The target was an archease domain-containing protein from Streptosporangiales, with the sequence: MVSSGYRAIPRAAGLVVEAWGDSREECLAEAVRAVVDSFAEIGDAVPDGSVEFALAVRDDDALLLTVLDEVIDQIQVEERVPVDVSIDEGTGIAMGEFEIRLATVPLEAVREVGALPEAVQPAGSWFRRESGVWRAHALIEV

The starting binder was a nanobody, numbered sequentially rather than by an antibody scheme: EVQLVESGGGLVQAGGSLRLSCVASGIIDDSSFLAWYRQPPGNERDWVATIKRKLALEADSVKGRFTVSRDNAKNTLYLQMNSLEPEDTATYYCWDSRRIIWGQGTLVTVSS

All structures were computed, and each effect came from comparing predicted interfaces, not from measurement.

In the first trial, the combination of p.Lys52His, p.Arg98Lys and p.Ile100Lys was predicted to be highly beneficial for binding relative to the starting design. In CDR2, Lys52 had formed salt bridges with target Glu70 and Asp73, whereas His52 hydrogen-bonded to target Asp69 and Glu70 and lay against Asp73. In CDR3, Lys98 gave up the arginine's packing against target Phe53 but paired with Asp73 as well as Glu70, and Lys100 reached target Glu52 and Glu99, where isoleucine had made no lasting contact. Binder Ser31 and Arg53 also gained polar contacts. The set probably suited this acidic surface better, and all three replacements were carried forward in the current lead.

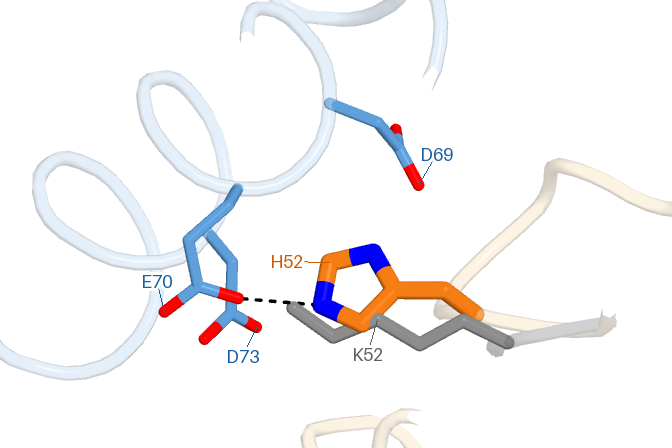
The p.Lys52His replacement, with the old side chain in gray, the new one in orange and target Asp69, Glu70 and Asp73 in blue. The close-ups each come from a single predicted structure, whose polar contacts are dashed; only those that persist from model to model count as bonds in the text.

It was p.Phe33Trp, p.Leu57Val and p.Lys98Arg that were evaluated next, and the resulting binder was modelled as far looser than the current lead. Trp33 in CDR1 kept the phenylalanine's contacts with target Phe53, Leu55 and Thr66 and added Glu70. However, Val57 in CDR2 only grazed the patch of target Ala62, Leu65 and Pro122 that leucine had covered, and binder Arg98 lacked the lysine's bridge to target Asp73. These losses may have outweighed the added contact.

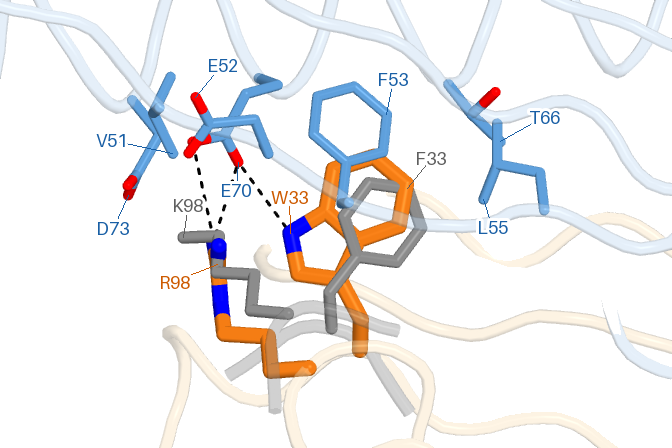
The p.Phe33Trp and p.Lys98Arg replacements beside target Phe53, Leu55, Thr66, Glu70 and Asp73.

The variant with p.Arg53Gly, p.Ser97Ala and p.Lys98Tyr was expected to bind more weakly than the current lead. Arg53 in CDR2 had formed salt bridges with target Asp69 and Asp73 and a hydrogen bond to the Glu118 backbone, none of which glycine retained. Binder Tyr98 traded salt bridges for packing against target Val51, Phe53 and Glu70 and a hydrogen bond to the last, while binder Ala97 kept the main-chain pairing with target Ala54. Removing positive charge opposite an acidic helix was a plausible cause.

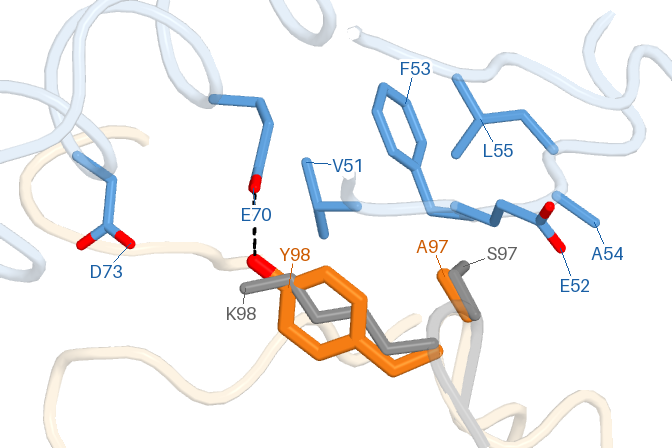
The p.Lys98Tyr and p.Ser97Ala replacements with target Val51, Phe53, Ala54 and Glu70.

With p.Phe33Tyr and p.Arg53Lys, the binder's predicted hold on the target loosened greatly. Binder Tyr33 made hydrogen bonds to the target helix but left the nonpolar Phe53 and Leu55. Binder Lys53 still paired with target Asp73, yet no longer with Asp69 or the Glu118 backbone, perhaps because an amine cannot span as many partners as a guanidinium group. Binder His52 also lost its grip on target Glu70.

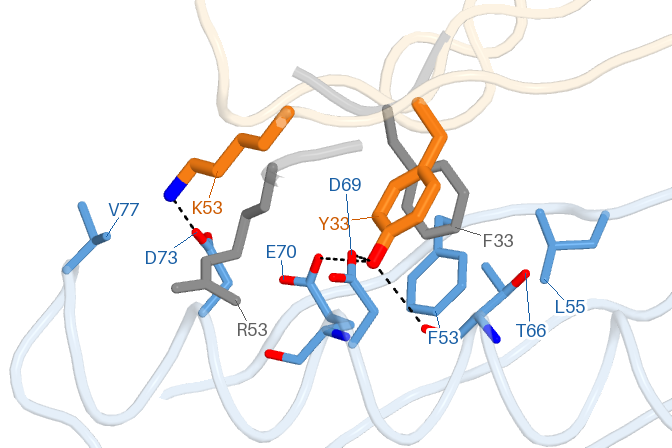
The p.Phe33Tyr and p.Arg53Lys replacements near target Phe53, Leu55, Thr66, Asp69, Glu70 and Asp73.

The computed outcome of p.His52Tyr, p.Ser97Gly and p.Lys100Met was a large loss of binding. The original residues had engaged the target's acidic helix, Ala54 backbone and Glu52, respectively. The variant could not be placed reliably on the target, so no new contacts were available to explain the result.

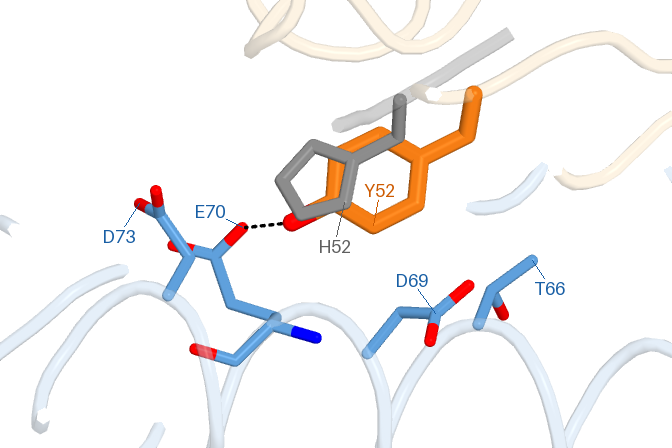
The p.His52Tyr replacement with target Thr66, Asp69, Glu70 and Asp73.

In the sixth trial, p.Arg53Leu with p.Ser97Ile was predicted to be strongly detrimental relative to the current lead. Binder Leu53 still rested against target Asp69 and Asp73 but could not complement their charge. Binder Ile97 lay along target Phe53, Ala54 and Leu55 without the serine's hydrogen bonding to the Ala54 backbone, which binder Trp95 lost too. Nonpolar contact seemed a poor substitute for these polar links.

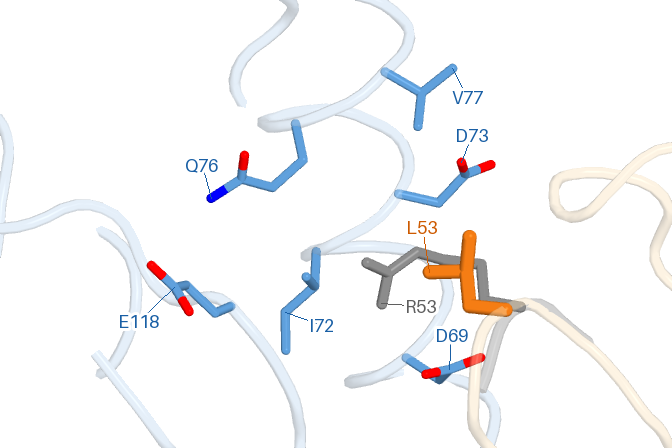
The p.Arg53Leu replacement beside target Asp69, Asp73 and Glu118.

It was p.Phe33Ser, p.Arg53His and p.Leu57Tyr that came next, giving a binder modelled as much looser than the current lead. Binder Ser33 lost the ring's contacts with target Phe53 and Thr66, binder His53 hydrogen-bonded to target Glu70 in place of the former salt bridges, and binder Tyr57 left target Leu65 and Pro122 for Val57 and Thr66. The whole nanobody shifted, and new bonds to the target Ala56 backbone apparently did not compensate.

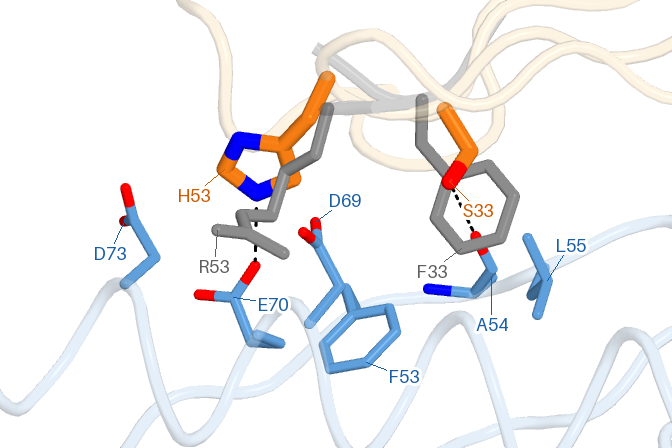
The p.Arg53His and p.Phe33Ser replacements, with the old binder laid onto the new pose, near target Ala54, Leu55, Glu70 and Asp73.

One would have expected the variant with p.Thr50Val and p.Leu57Arg to bind more weakly than the current lead. Val50 in CDR2 settled against target Thr66, which threonine had only brushed. Binder Arg57 formed salt bridges with target Asp59 and Asp61 but abandoned Ala62, Leu65 and Pro122. Even on an acidic target, covering this nonpolar patch may have been worth more than added charge pairs.

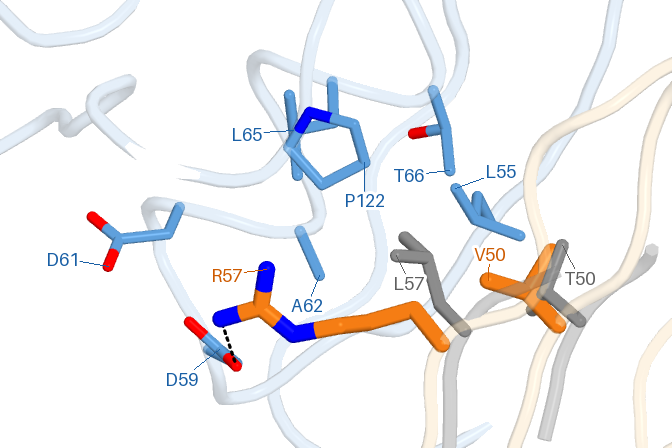
The p.Leu57Arg and p.Thr50Val replacements with target Asp59, Asp61, Ala62, Leu65, Thr66 and Pro122.

With p.Lys54Asn and p.Lys100Asn, the modelled hold on the target loosened sharply. Binder position 54 was marginal to the interface with either side chain. Binder Asn100, however, lost the lysine's salt bridges to target Glu52 and Glu99, and the main-chain bond between binder Ser97 and target Ala54 disappeared. Lys100 may therefore have helped to anchor CDR3 against the target strand.

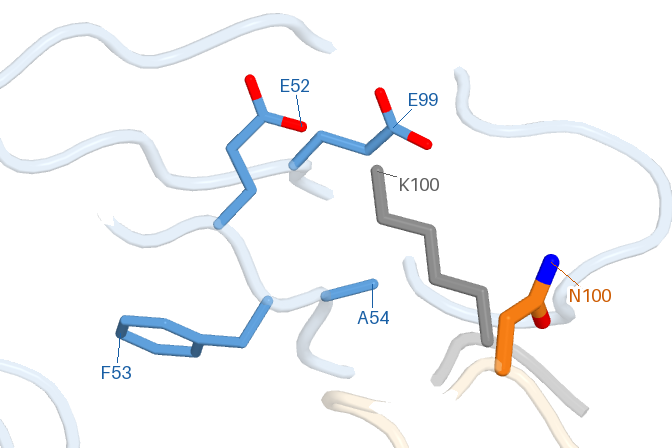
The p.Lys100Asn replacement near target Glu52, Phe53, Ala54 and Glu99.

The predicted outcome of p.Arg53Lys with p.Ser97Gly was a large loss of binding. Binder Lys53 again held target Asp73 but not Asp69 or Glu118. Binder Gly97 preserved the main-chain pairing with target Ala54 without the serine's side-chain bond, and may have made CDR3 more flexible. The trial could not separate these effects.

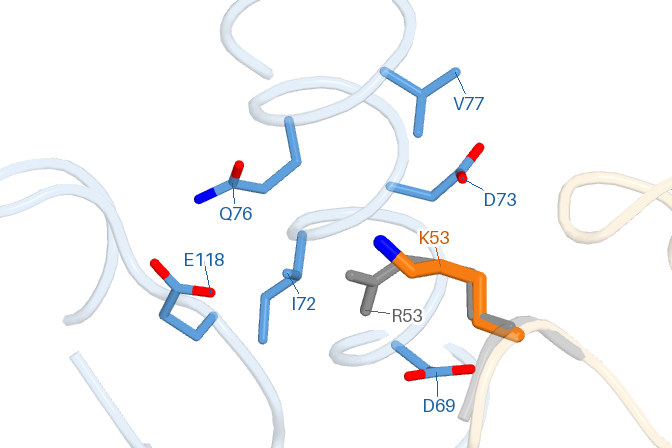
The p.Arg53Lys replacement with target Asp69, Asp73 and Glu118.

Together, p.Phe33Tyr, p.Arg53Ser and p.Lys100His were predicted to be very detrimental relative to the current lead. Binder Tyr33 again lost target Leu55, binder Ser53 scarcely reached target Asp69, and binder His100 found no stable partner. The loss of salt bridges to both the helix and the strand offered a likely explanation.

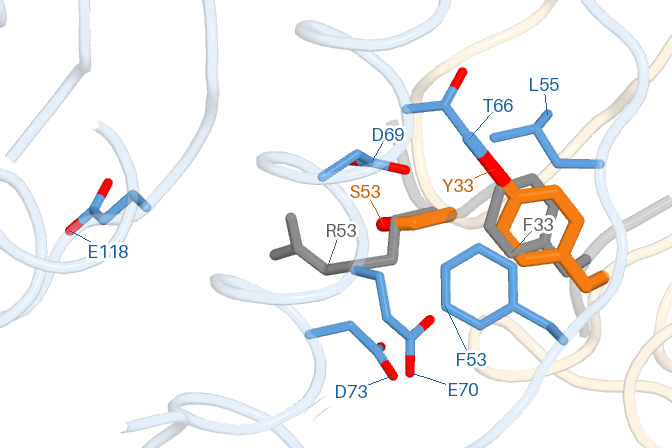
The p.Phe33Tyr and p.Arg53Ser replacements beside target Phe53, Leu55, Thr66, Asp69 and Asp73.

It was p.Arg53Gln, p.Leu55Ile and p.Lys98Tyr that the twelfth trial evaluated, and the binder was computed to be looser than the current lead. Binder Gln53 and Tyr98 offered hydrogen bonds to target Asp73 and Glu70, respectively, where there had been salt bridges. The binder's Leu55 had lain against target Leu65, Thr66 and Asp69, whereas isoleucine merely skimmed Asp69. Both charge pairing and fit along the helix appeared to suffer.

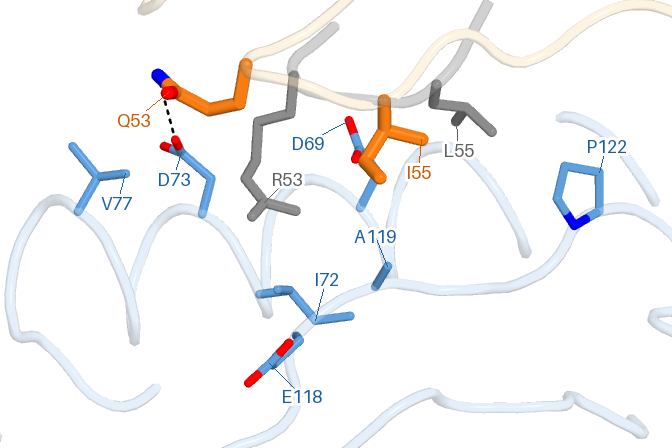
The p.Arg53Gln and p.Leu55Ile replacements near target Asp69, Asp73, Val77 and Pro122.

The variant carrying p.Phe33Leu and p.His52Arg was expected to bind less tightly than the current lead. Binder Leu33 kept target Phe53 and Thr66 but not Leu55. Binder Arg52 replaced the histidine's hydrogen bonds with salt bridges to target Asp69, Glu70 and Asp73, while its neighbour Arg53 lost its own bridge to Asp69. The adjacent arginines may have competed for the same carboxylates.

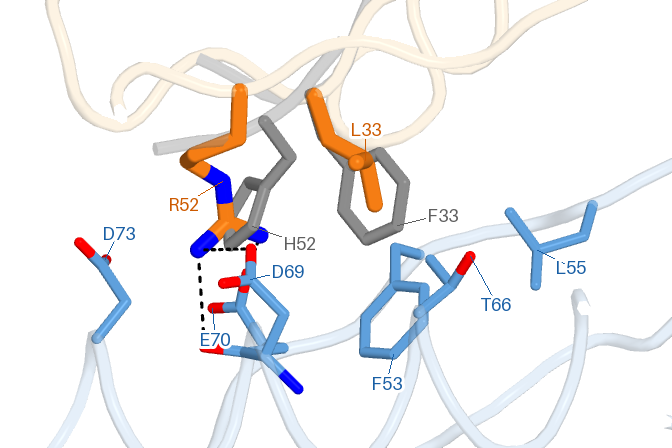
The p.His52Arg and p.Phe33Leu replacements with target Phe53, Thr66, Asp69, Glu70 and Asp73.

With p.Phe33Leu and p.Ser97Ala, the binder's predicted hold on the target tightened. Here binder Leu33 contacted target Phe53, Leu55 and Thr66, as phenylalanine had, and binder Ala97 kept the main-chain pairing with target Ala54 despite losing the hydroxyl. Target Arg58 switched its salt bridge from framework Asp46 to Glu44. These modest changes did not clearly explain the gain, and neither replacement could be credited alone. Both were carried forward in the current lead.

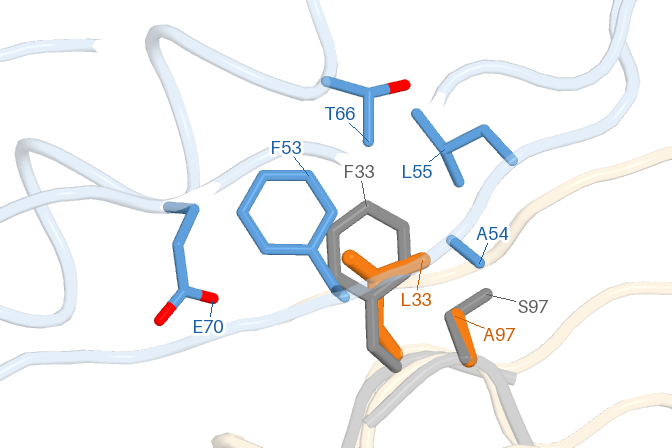
The p.Phe33Leu and p.Ser97Ala replacements beside target Phe53, Ala54, Leu55 and Thr66.

The computed outcome of p.Ser31Trp, p.Thr50Ala and p.Leu57Ile was a large loss of binding relative to this new lead. Trp31 in CDR1 lost the serine's hydrogen bond to target Asp73, and binder Ala50 lost a faint contact with target Thr66. Binder Ile57 retained target Ala62 and Leu65 but missed Pro122, suggesting that shape mattered there as well as hydrophobicity.

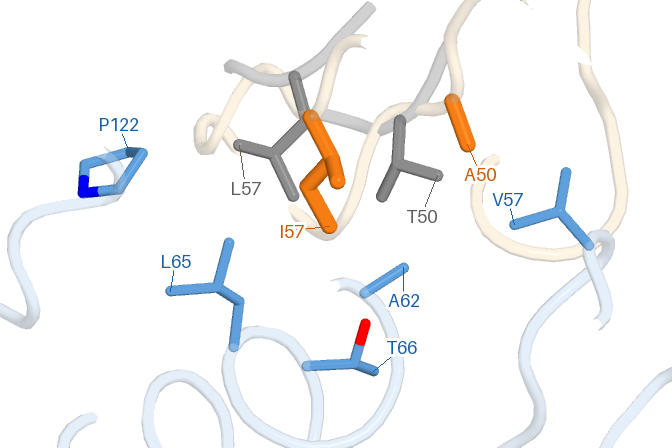
The p.Leu57Ile and p.Thr50Ala replacements near target Ala62, Leu65, Thr66 and Pro122.

The set of p.Ser31Leu, p.Leu33Trp and p.His52Tyr was predicted to be severely detrimental relative to the current lead. Binder Ser31 and His52 had hydrogen-bonded to the acidic helix, and binder Leu33 had met target Phe53, Leu55 and Thr66. Larger side chains might have crowded this region, but no dependable arrangement of the complex emerged to show it.

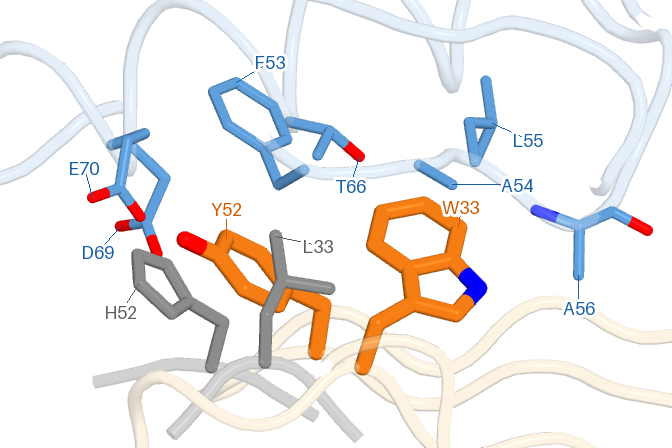
The p.Leu33Trp and p.His52Tyr replacements with target Phe53, Leu55, Thr66, Asp69 and Glu70.

The best design overall came from the fourteenth trial and carried p.Phe33Leu, p.Lys52His, p.Ser97Ala, p.Arg98Lys and p.Ile100Lys. Its interface was modelled with confidence, and it was predicted to bind far better than the starting design. Its sequence was: EVQLVESGGGLVQAGGSLRLSCVASGIIDDSSLLAWYRQPPGNERDWVATIHRKLALEADSVKGRFTVSRDNAKNTLYLQMNSLEPEDTATYYCWDAKRKIWGQGTLVTVSS

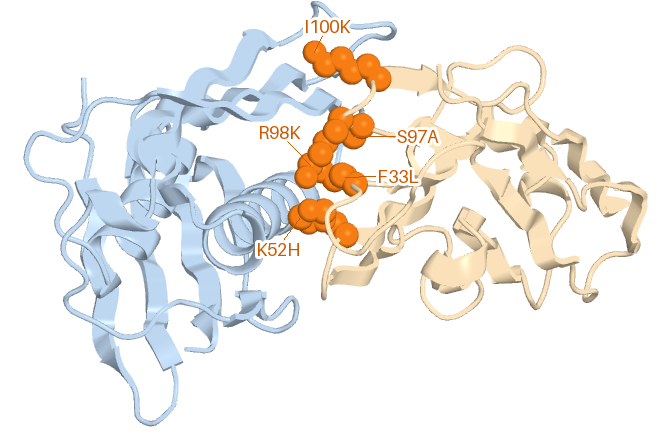
The whole final complex, with the target in pale blue, the binder in pale orange and side chains differing from the start as orange spheres.

Overall, the predictions favored a binder that met the target's acidic helix, at Asp69, Glu70 and Asp73, with hydrogen-bonding Ser31 and His52 and positively charged Arg53 and Lys98. Along the target strand, they favored binder Lys100 opposite Glu52 and a small residue at binder position 97, alanine or serine, whose main chain paired with target Ala54. Leucines suited the nonpolar sites: binder position 33 against target Phe53 and Leu55, position 55 against target Leu65, and position 57 against target Ala62, Leu65 and Pro122. The binder's unchanged Tyr37, Trp47, Trp95 and Trp102 supplied aromatic contacts.

Because every trial combined replacements, the advice on what to avoid remained an inference. The predictions disfavored every variant that replaced binder Arg53, even with lysine, or Leu57, even with isoleucine, and every one that gave up Lys98 or Lys100. They also went against designs with bulky residues at binder position 31, tryptophan, tyrosine or serine at 33, tyrosine or arginine at 52, and glycine or isoleucine at 97. Positive charge appeared useful where it reached a target carboxylate without displacing a neighbour's salt bridge or uncovering a nonpolar patch.